Student: The target is an ArsR family transcriptional regulator from Thermodesulfobacteriota: MRAFIRVMKALSDPGRVKILKMLEHKSMCVCEIQSALKLAQPTVSKHLKTLEDAGLVTCRKQGLWVNYHLNETRENPYAAALLENLGDWLGDDPEVRGLLERLPHIRREDICRKS

The starting nanobody, numbered sequentially, is: QVQLVESGGGLVQAGGSLRLSCAASGRIFDRYVMGWFRQAPGKEREIVGAISILGDETYYADSVRGRVTISRDYAQNTVYLQMNSLKPEDTAVYYCAAGRVYLLERFRDLSRIKYWGQGTQVTVSS

In silico complex, binder last:
């Protein structure tokens, strides 16, 4: 029961749902997610931690960046099942469509630079 | 429930080129990673390559790297496989596939594929 409840609690936030819907389409670093959602870095990092603890996301290093992606493992069967179903849900939601239309225009080199 | 429809297979001489097409219907095109597999007689089905939903990332098997290109046409909901410098070893049935993966290299895992095309024969003569 504990693993199930953790997944459900992680999904009970519109911001975290939006993160998951974007990650269906591309891997993203924290600053890309910040730009897409217009949220502060600590807020995004807390969301990602919550999602990671629930088994919904994980990350890997690619070059200079830590990229988050939806979890490919099936260790938590509730997380795996929810990710599969979420892929079929909310595709017509106006907020989700708006986010997905912006995704091709988010470039980490333009947004995440620390010069 | 029309799914994936391949076309463009045929006979070609070694060194030649061929372009396969895969028309996706319904909502498959916008929601799934798409790619290509092939199966030669007596061999297991193997990945050729995959393209991300946004088209900004591609993955190719080592056996075809540098000789193939996968692309998406969002206006026609179609994925292409352009094959160049074809070899007799490329002779196989080629399958379009759609699956839910979050890292492209995982597309090689057949358990991740939700939709398959019927297959199209590519034959490369010596």
């Amino acid at each position: 029961m504990r693993a199930f409840i953790r997944v459900m609690k992680a999904l009970s936030d519109p911001g975290r749902v939006k993160i998951l819907k974007m990650l269906e389409h591309k891997s993203m670093c924290v600053c890309e997610i910040q730009s897409a959602l217009k949220l502060a870095q600590p807020t995004v990092s807390k969301h990602l931690k919550t999602l990671e603890d629930a088994g919904l996301v994980t990350c890997r290093k690619q070059g200079l960046w830590v990229n988050y992606h939806l979890n490919e493992t099936r260790e938590n069967p509730y997380a795996a099942a929810l990710l599969e179903n979420l892929g079929d849900w909310l595709g017509d939601d106006p907020e989700v469509r708006g986010l997905l239309e912006r995704l091709p225009h988010i470039r980490r080199e333009d947004i995440c630079r620390k010069s | 429930q029309v799914q994936l429809v391949e076309s463009g297979g045929g006979l070609v001489q070694a060194g030649g080129s061929l372009r396969l097409s895969c028309a996706a219907s319904g909502r498959i095109f916008d929601r799934y990673v798409m790619g290509w597999f092939r199966q030669a007689p007596g061999k297991e089905r193997e990945i050729v390559g995959a393209i991300s939903i946004l088209g900004d990332e591609t993955y190719y098997a080592d056996s075809v790297r540098g000789r193939v290109t996968i692309s998406r046409d969002y206006a026609q909901n179609t994925v292409y496989l352009q094959m160049n410098s074809l070899k007799p070893e490329d002779t196989a049935v080629y399958y379009c596939a759609a699956g839910r993966v979050y890292l492209l290299e995982r597309f090689r895992d057949l358990s991740r594929i939700k939709y398959w095309g019927q297959g199209t024969q590519v034959t490369v003569s010596s």

Tutor: All structures and outcomes here come from computational prediction, with no binding measured.

Student: What does L54Q+R100S+R106H do to the binder?

Tutor: It is predicted to bind far worse than the start, with no reliable placement on the target. Originally, L54 in CDR2 rests against target H25, K26 and L103. In CDR3, R100 lies on target G87 and forms a salt bridge with D88, while R106 touches target E72. Losing hydrophobic packing or positive charge could hurt, but the replacements cannot be judged separately.

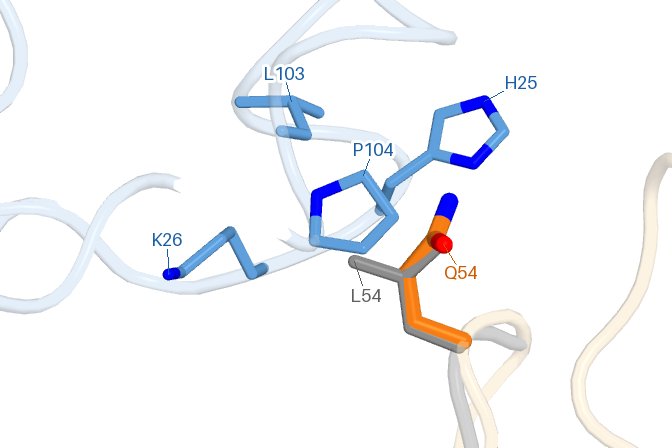
L54Q overlaid on the earlier pose near target H25, K26, L103 and P104, with the old side chain gray, the new orange and the target blue. The close-ups each come from a single predicted structure, whose polar contacts are dashed; the text counts only contacts that most of the models share.

Student: And L54F+R100K+L103Y?

Tutor: Expect a much weaker binder, again without a dependable pose. The binder's own L103, in CDR3, normally packs against target R60, H69 and E72, and its backbone hydrogen-bonds to E72. Lysine preserves the charge at 100, but has less reach than arginine, and the aromatic rings may fit poorly where the leucines sit.

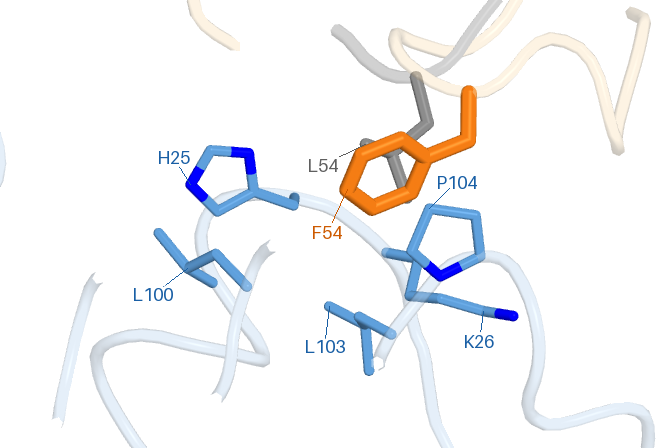
L54F beside target H25, K26, L100, L103 and P104.

Student: What about R100G+Y102F+L103R?

Tutor: This is expected to reduce affinity sharply, and no convincing complex emerges. The original Y102 lies against target L70 and E72, with a backbone hydrogen bond to E72. Phenylalanine removes only its hydroxyl, whereas glycine deletes the side chain that pairs with target D88, and arginine at 103 would bring positive charge near target R60. Any of these might contribute.

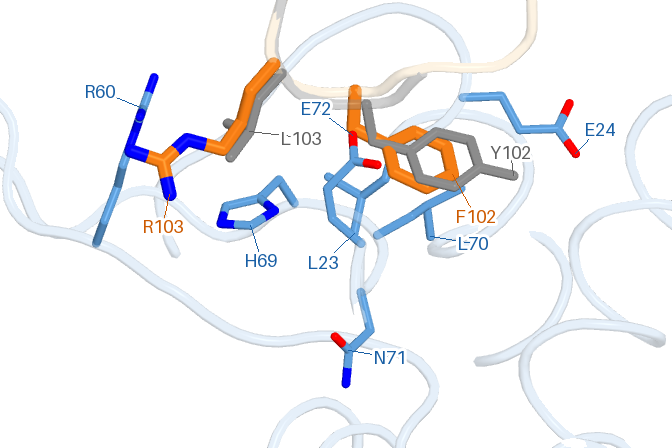
Y102F and L103R overlaid on the earlier pose near target E24, R60, H69, L70 and E72.

Student: How does G55V+R112K fare?

Tutor: It is predicted to bind better and becomes the incumbent. G55 has no steady contact, but valine fits against target H25, K26 and L103. Binder L54 trades target K26 for L100 and P104, and binder S52 gains a hydrogen bond to the target H25 backbone. In CDR3, K112 only grazes target E72, giving up arginine's salt bridge but also its closeness to the like-charged target R74. Fuller CDR2 packing plausibly explains the gain, though neither replacement is isolated.

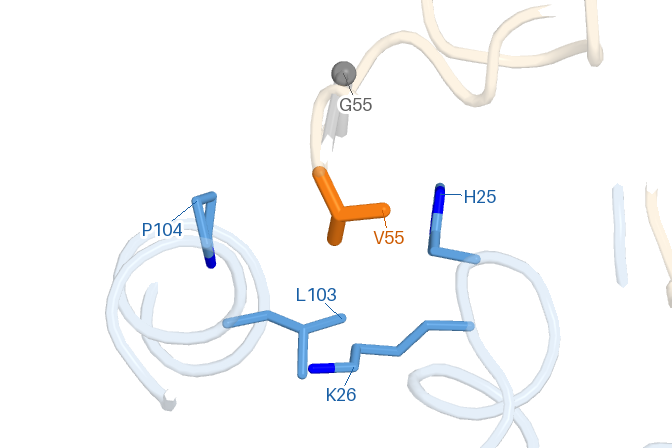
G55V near target H25, K26, L103 and P104, with the old binder overlaid on the new pose.

Student: With those carried forward, what does R100N+Y102L do?

Tutor: The mutant is expected to be a far weaker binder, and its position is uncertain. In the incumbent, R100 hydrogen-bonds to the target E84 backbone besides engaging G87 and D88. Short, neutral asparagine cannot form the salt bridge, and leucine lacks the flat ring that Y102 lays against target L70 and E72. Either loss could matter.

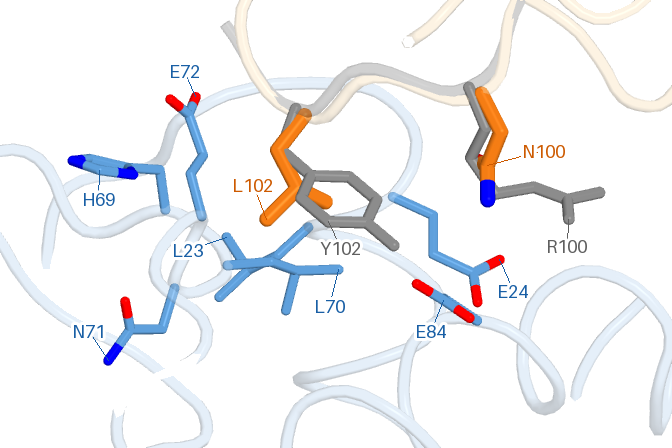
R100N and Y102L overlaid on the earlier pose near target E24, L70, E72 and E84.

Student: What happens with D30K, in CDR1?

Tutor: Predicted binding is much worse, with no trustworthy pose. D30 only brushes target H25, so its contacts do not explain this. Reversing the charge might disturb the loop or the wider electrostatics.

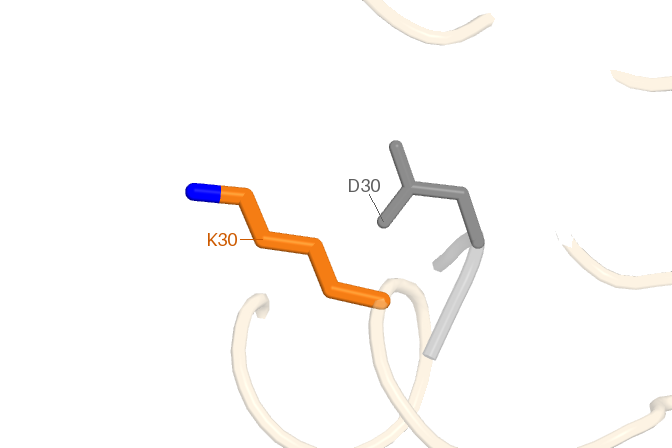
D30K, with no target residue close enough to be drawn.

Student: And L103H in the binder?

Tutor: That alone is expected to reduce affinity greatly, leaving no settled complex. Leucine packs against target R60 and H69 while its backbone bonds to E72. A flat, polar histidine presumably cannot reproduce that fit.

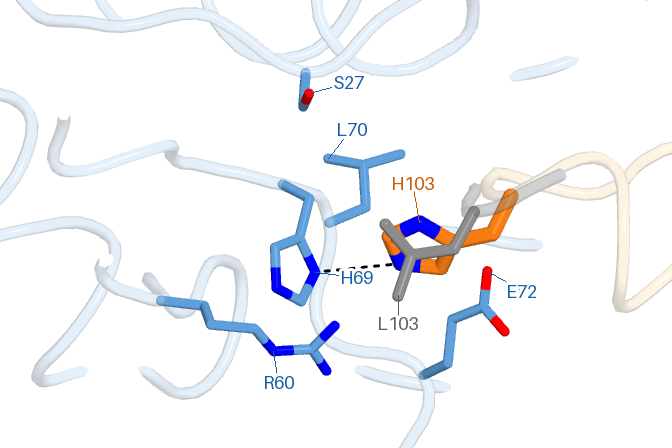
Binder L103H among target S27, R60, H69, L70 and E72.

Student: What does L54P do?

Tutor: It is predicted to bind far worse, and cannot be placed with confidence. L54 covers target H25, L100 and P104. Proline reaches less far and constrains the backbone, so it may spoil both the packing and the shape of CDR2.

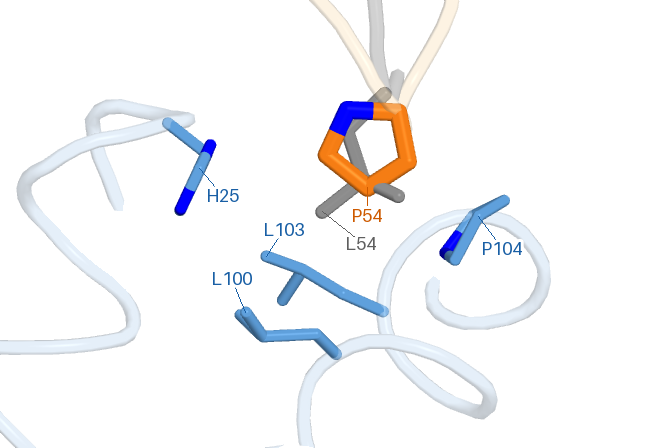
L54P beside target H25, L100, L103 and P104.

Student: How about D30T+L103M?

Tutor: A much weaker binder is expected. T30 grazes target H25 just as aspartate does. M103 retains target H69 and the backbone bond to E72 but no longer touches R60, and binder E105 loses its salt bridge to that arginine. This points toward position 103, although D30T may contribute.

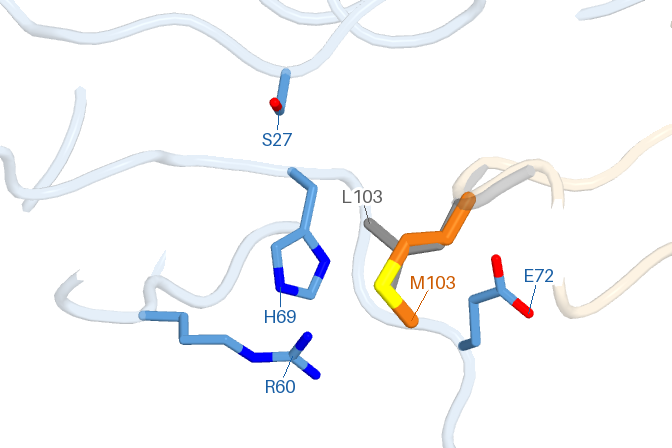
Binder L103M near target S27, R60, H69 and E72.

Student: What comes of R31Q+R106N+K112R?

Tutor: The combination is expected to enhance affinity, so all of it passes into the new incumbent. In CDR1, residue 31 stays peripheral, skimming target G87 and D88 instead of D88 and D92. N106 still packs on target E72, with a hydrogen bond in place of a salt bridge. The restored R112 pairs with E72 again, despite target R74 nearby. This arrangement around E72 may suit it better, but the credit cannot be divided.

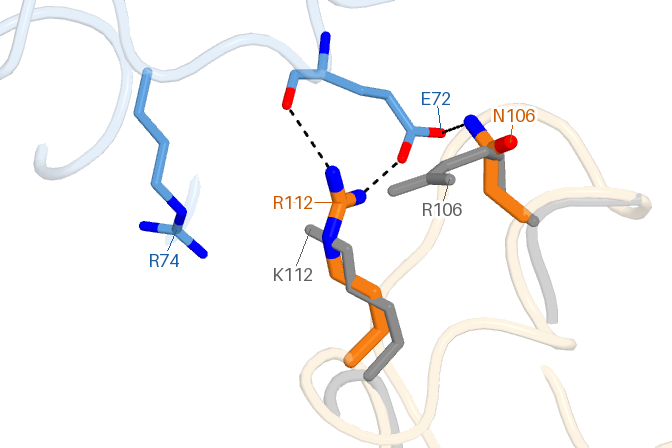
R106N and K112R beside target E72 and R74.

Student: And L54N+V55L on that background?

Tutor: It is predicted to bind much worse, with no credible pose. Asparagine puts a polar group where L54 meets target H25, L100 and P104. Leucine may be too long for the spot V55 occupies against target K26 and L103.

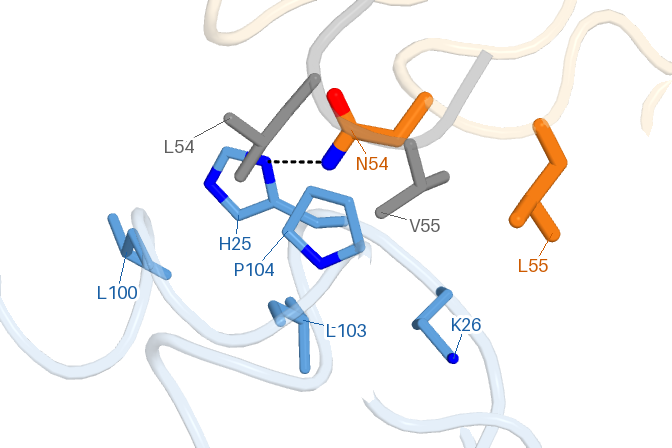
L54N and V55L near target H25, K26, L100, L103 and P104.

Student: What is the effect of Y32V+N106A?

Tutor: Affinity is expected to fall. In CDR1, Y32 only skims target D88, whereas V32 packs against target H25. A106 still touches target E72 without the hydrogen bond, and binder L103 gains packing there. Both side chains shrink, but the contacts do not settle which replacement is costly.

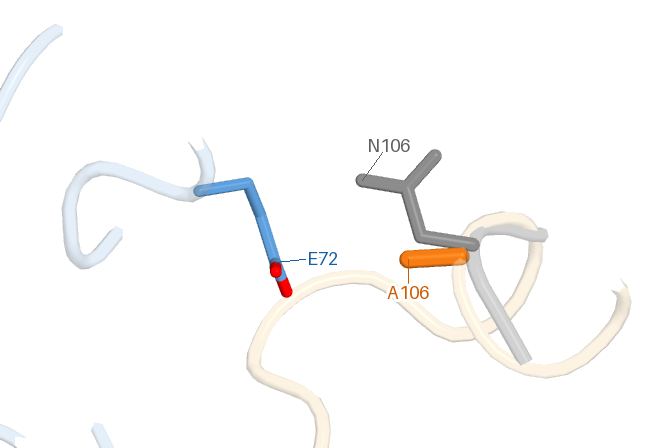
N106A beside target E72.

Student: What about L54M+L103I?

Tutor: This is expected to be a far weaker binder. M54 keeps target H25 and L100 but loses P104. I103 keeps target H69 and the backbone bond to E72, yet lets go of R60, and binder E105's salt bridge disappears, as with L103M. Binder E57 gains a salt bridge to target K26 and Y102 reaches target E24, apparently without compensating. Shape seems to matter beyond hydrophobicity.

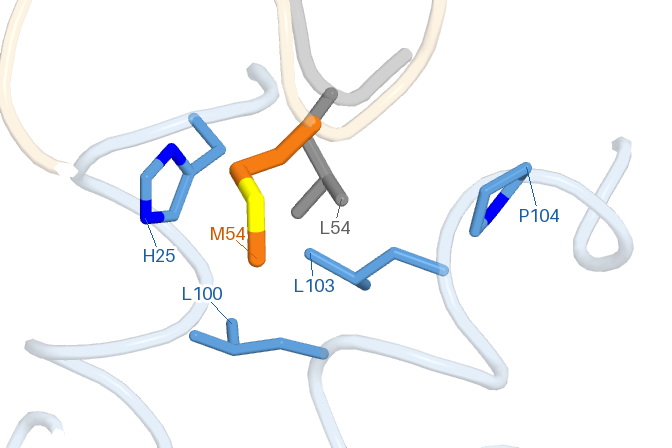
L54M beside target H25, L100, L103 and P104.

Student: And Q31N?

Tutor: It is predicted to bind about equally well, so the incumbent stays. The shorter amide replaces glancing contacts with hydrogen bonds to target E24 and the G87 backbone. Binder D30 and R100 gain bonds to target H25 and G87 respectively, and V55 reaches target P104, while S52 loses its bond to H25. Added hydrogen bonds need not help, perhaps because those groups must give up bonds to water.

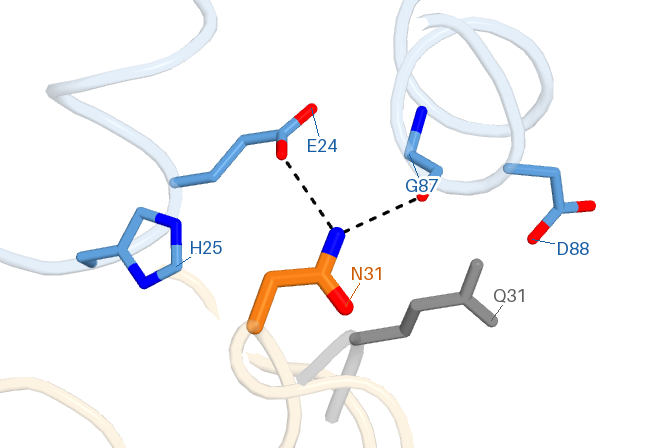
Q31N among target E24, H25, G87 and D88.

Student: How does N106Y do?

Tutor: A stronger binder is expected, and it becomes the incumbent. Tyrosine packs against target E72 without asparagine's hydrogen bond, and binder L103 gains contact with E72. The alanine mutant shows that same pattern, so it cannot by itself explain the gain. The ring's broader surface may be what helps.

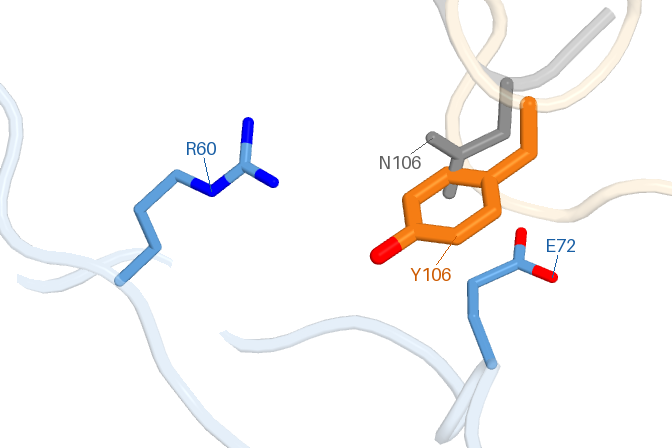
N106Y near target R60 and E72.

Student: What does V55Q+E57W do?

Tutor: It is predicted to bind far worse, with no reliable pose. Glutamine is longer and more polar than the valine nestled against target H25, K26 and L103. Tryptophan adds bulk and removes a negative charge where E57 lightly touches target K26. Either could unsettle CDR2.

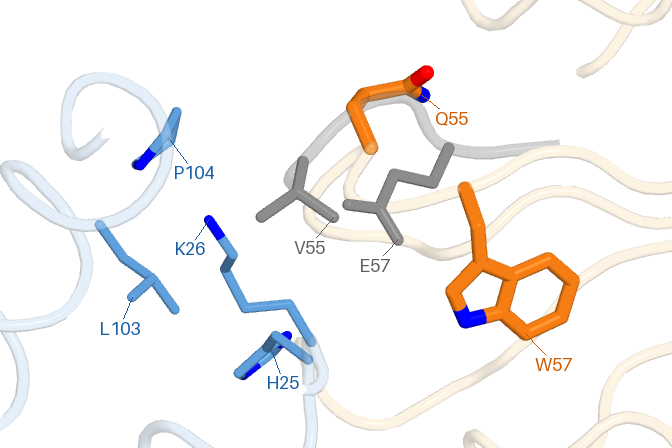
V55Q and E57W overlaid on the earlier pose near target H25, K26, L103 and P104.

Student: Which design is best overall?

Tutor: The one carrying R31Q+G55V+R106Y, with R112 back as it began. It is predicted to bind far better than the start, with a confidently modelled interface. Its sequence is: QVQLVESGGGLVQAGGSLRLSCAASGRIFDQYVMGWFRQAPGKEREIVGAISILVDETYYADSVRGRVTISRDYAQNTVYLQMNSLKPEDTAVYYCAAGRVYLLEYFRDLSRIKYWGQGTQVTVSS

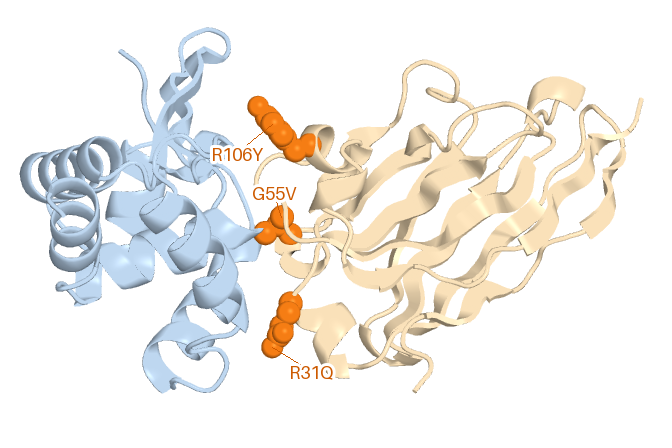
The whole final complex, target pale blue and binder pale orange, with side chains that differ from the start as orange spheres.

Student: What does this target want from a binder?

Tutor: In CDR2, the predictions favor hydrophobic side chains of particular shapes: leucine at 54 against target H25, L100 and P104, and valine at 55 against target H25, K26 and L103. Binder S52 adds a hydrogen bond to the H25 backbone.

In CDR3, they favor arginine at 100 for target E84, G87 and D88, and tyrosine at 102 against target L70, E72 and L83, though neither is varied alone. Leucine at 103 and glutamate at 105 hold target R60. Target E72 is a hub, bonded by the backbones of binder 102 and 103, covered by tyrosine at 106 and paired with arginine at 112.

Position 31 accepts either glutamine or asparagine. The predictions argue against lysine at 30, proline at 54 and histidine at 103. On the evidence of combined replacements, they also discourage polar residues at 54 or 55, and even conservative substitutes for either leucine.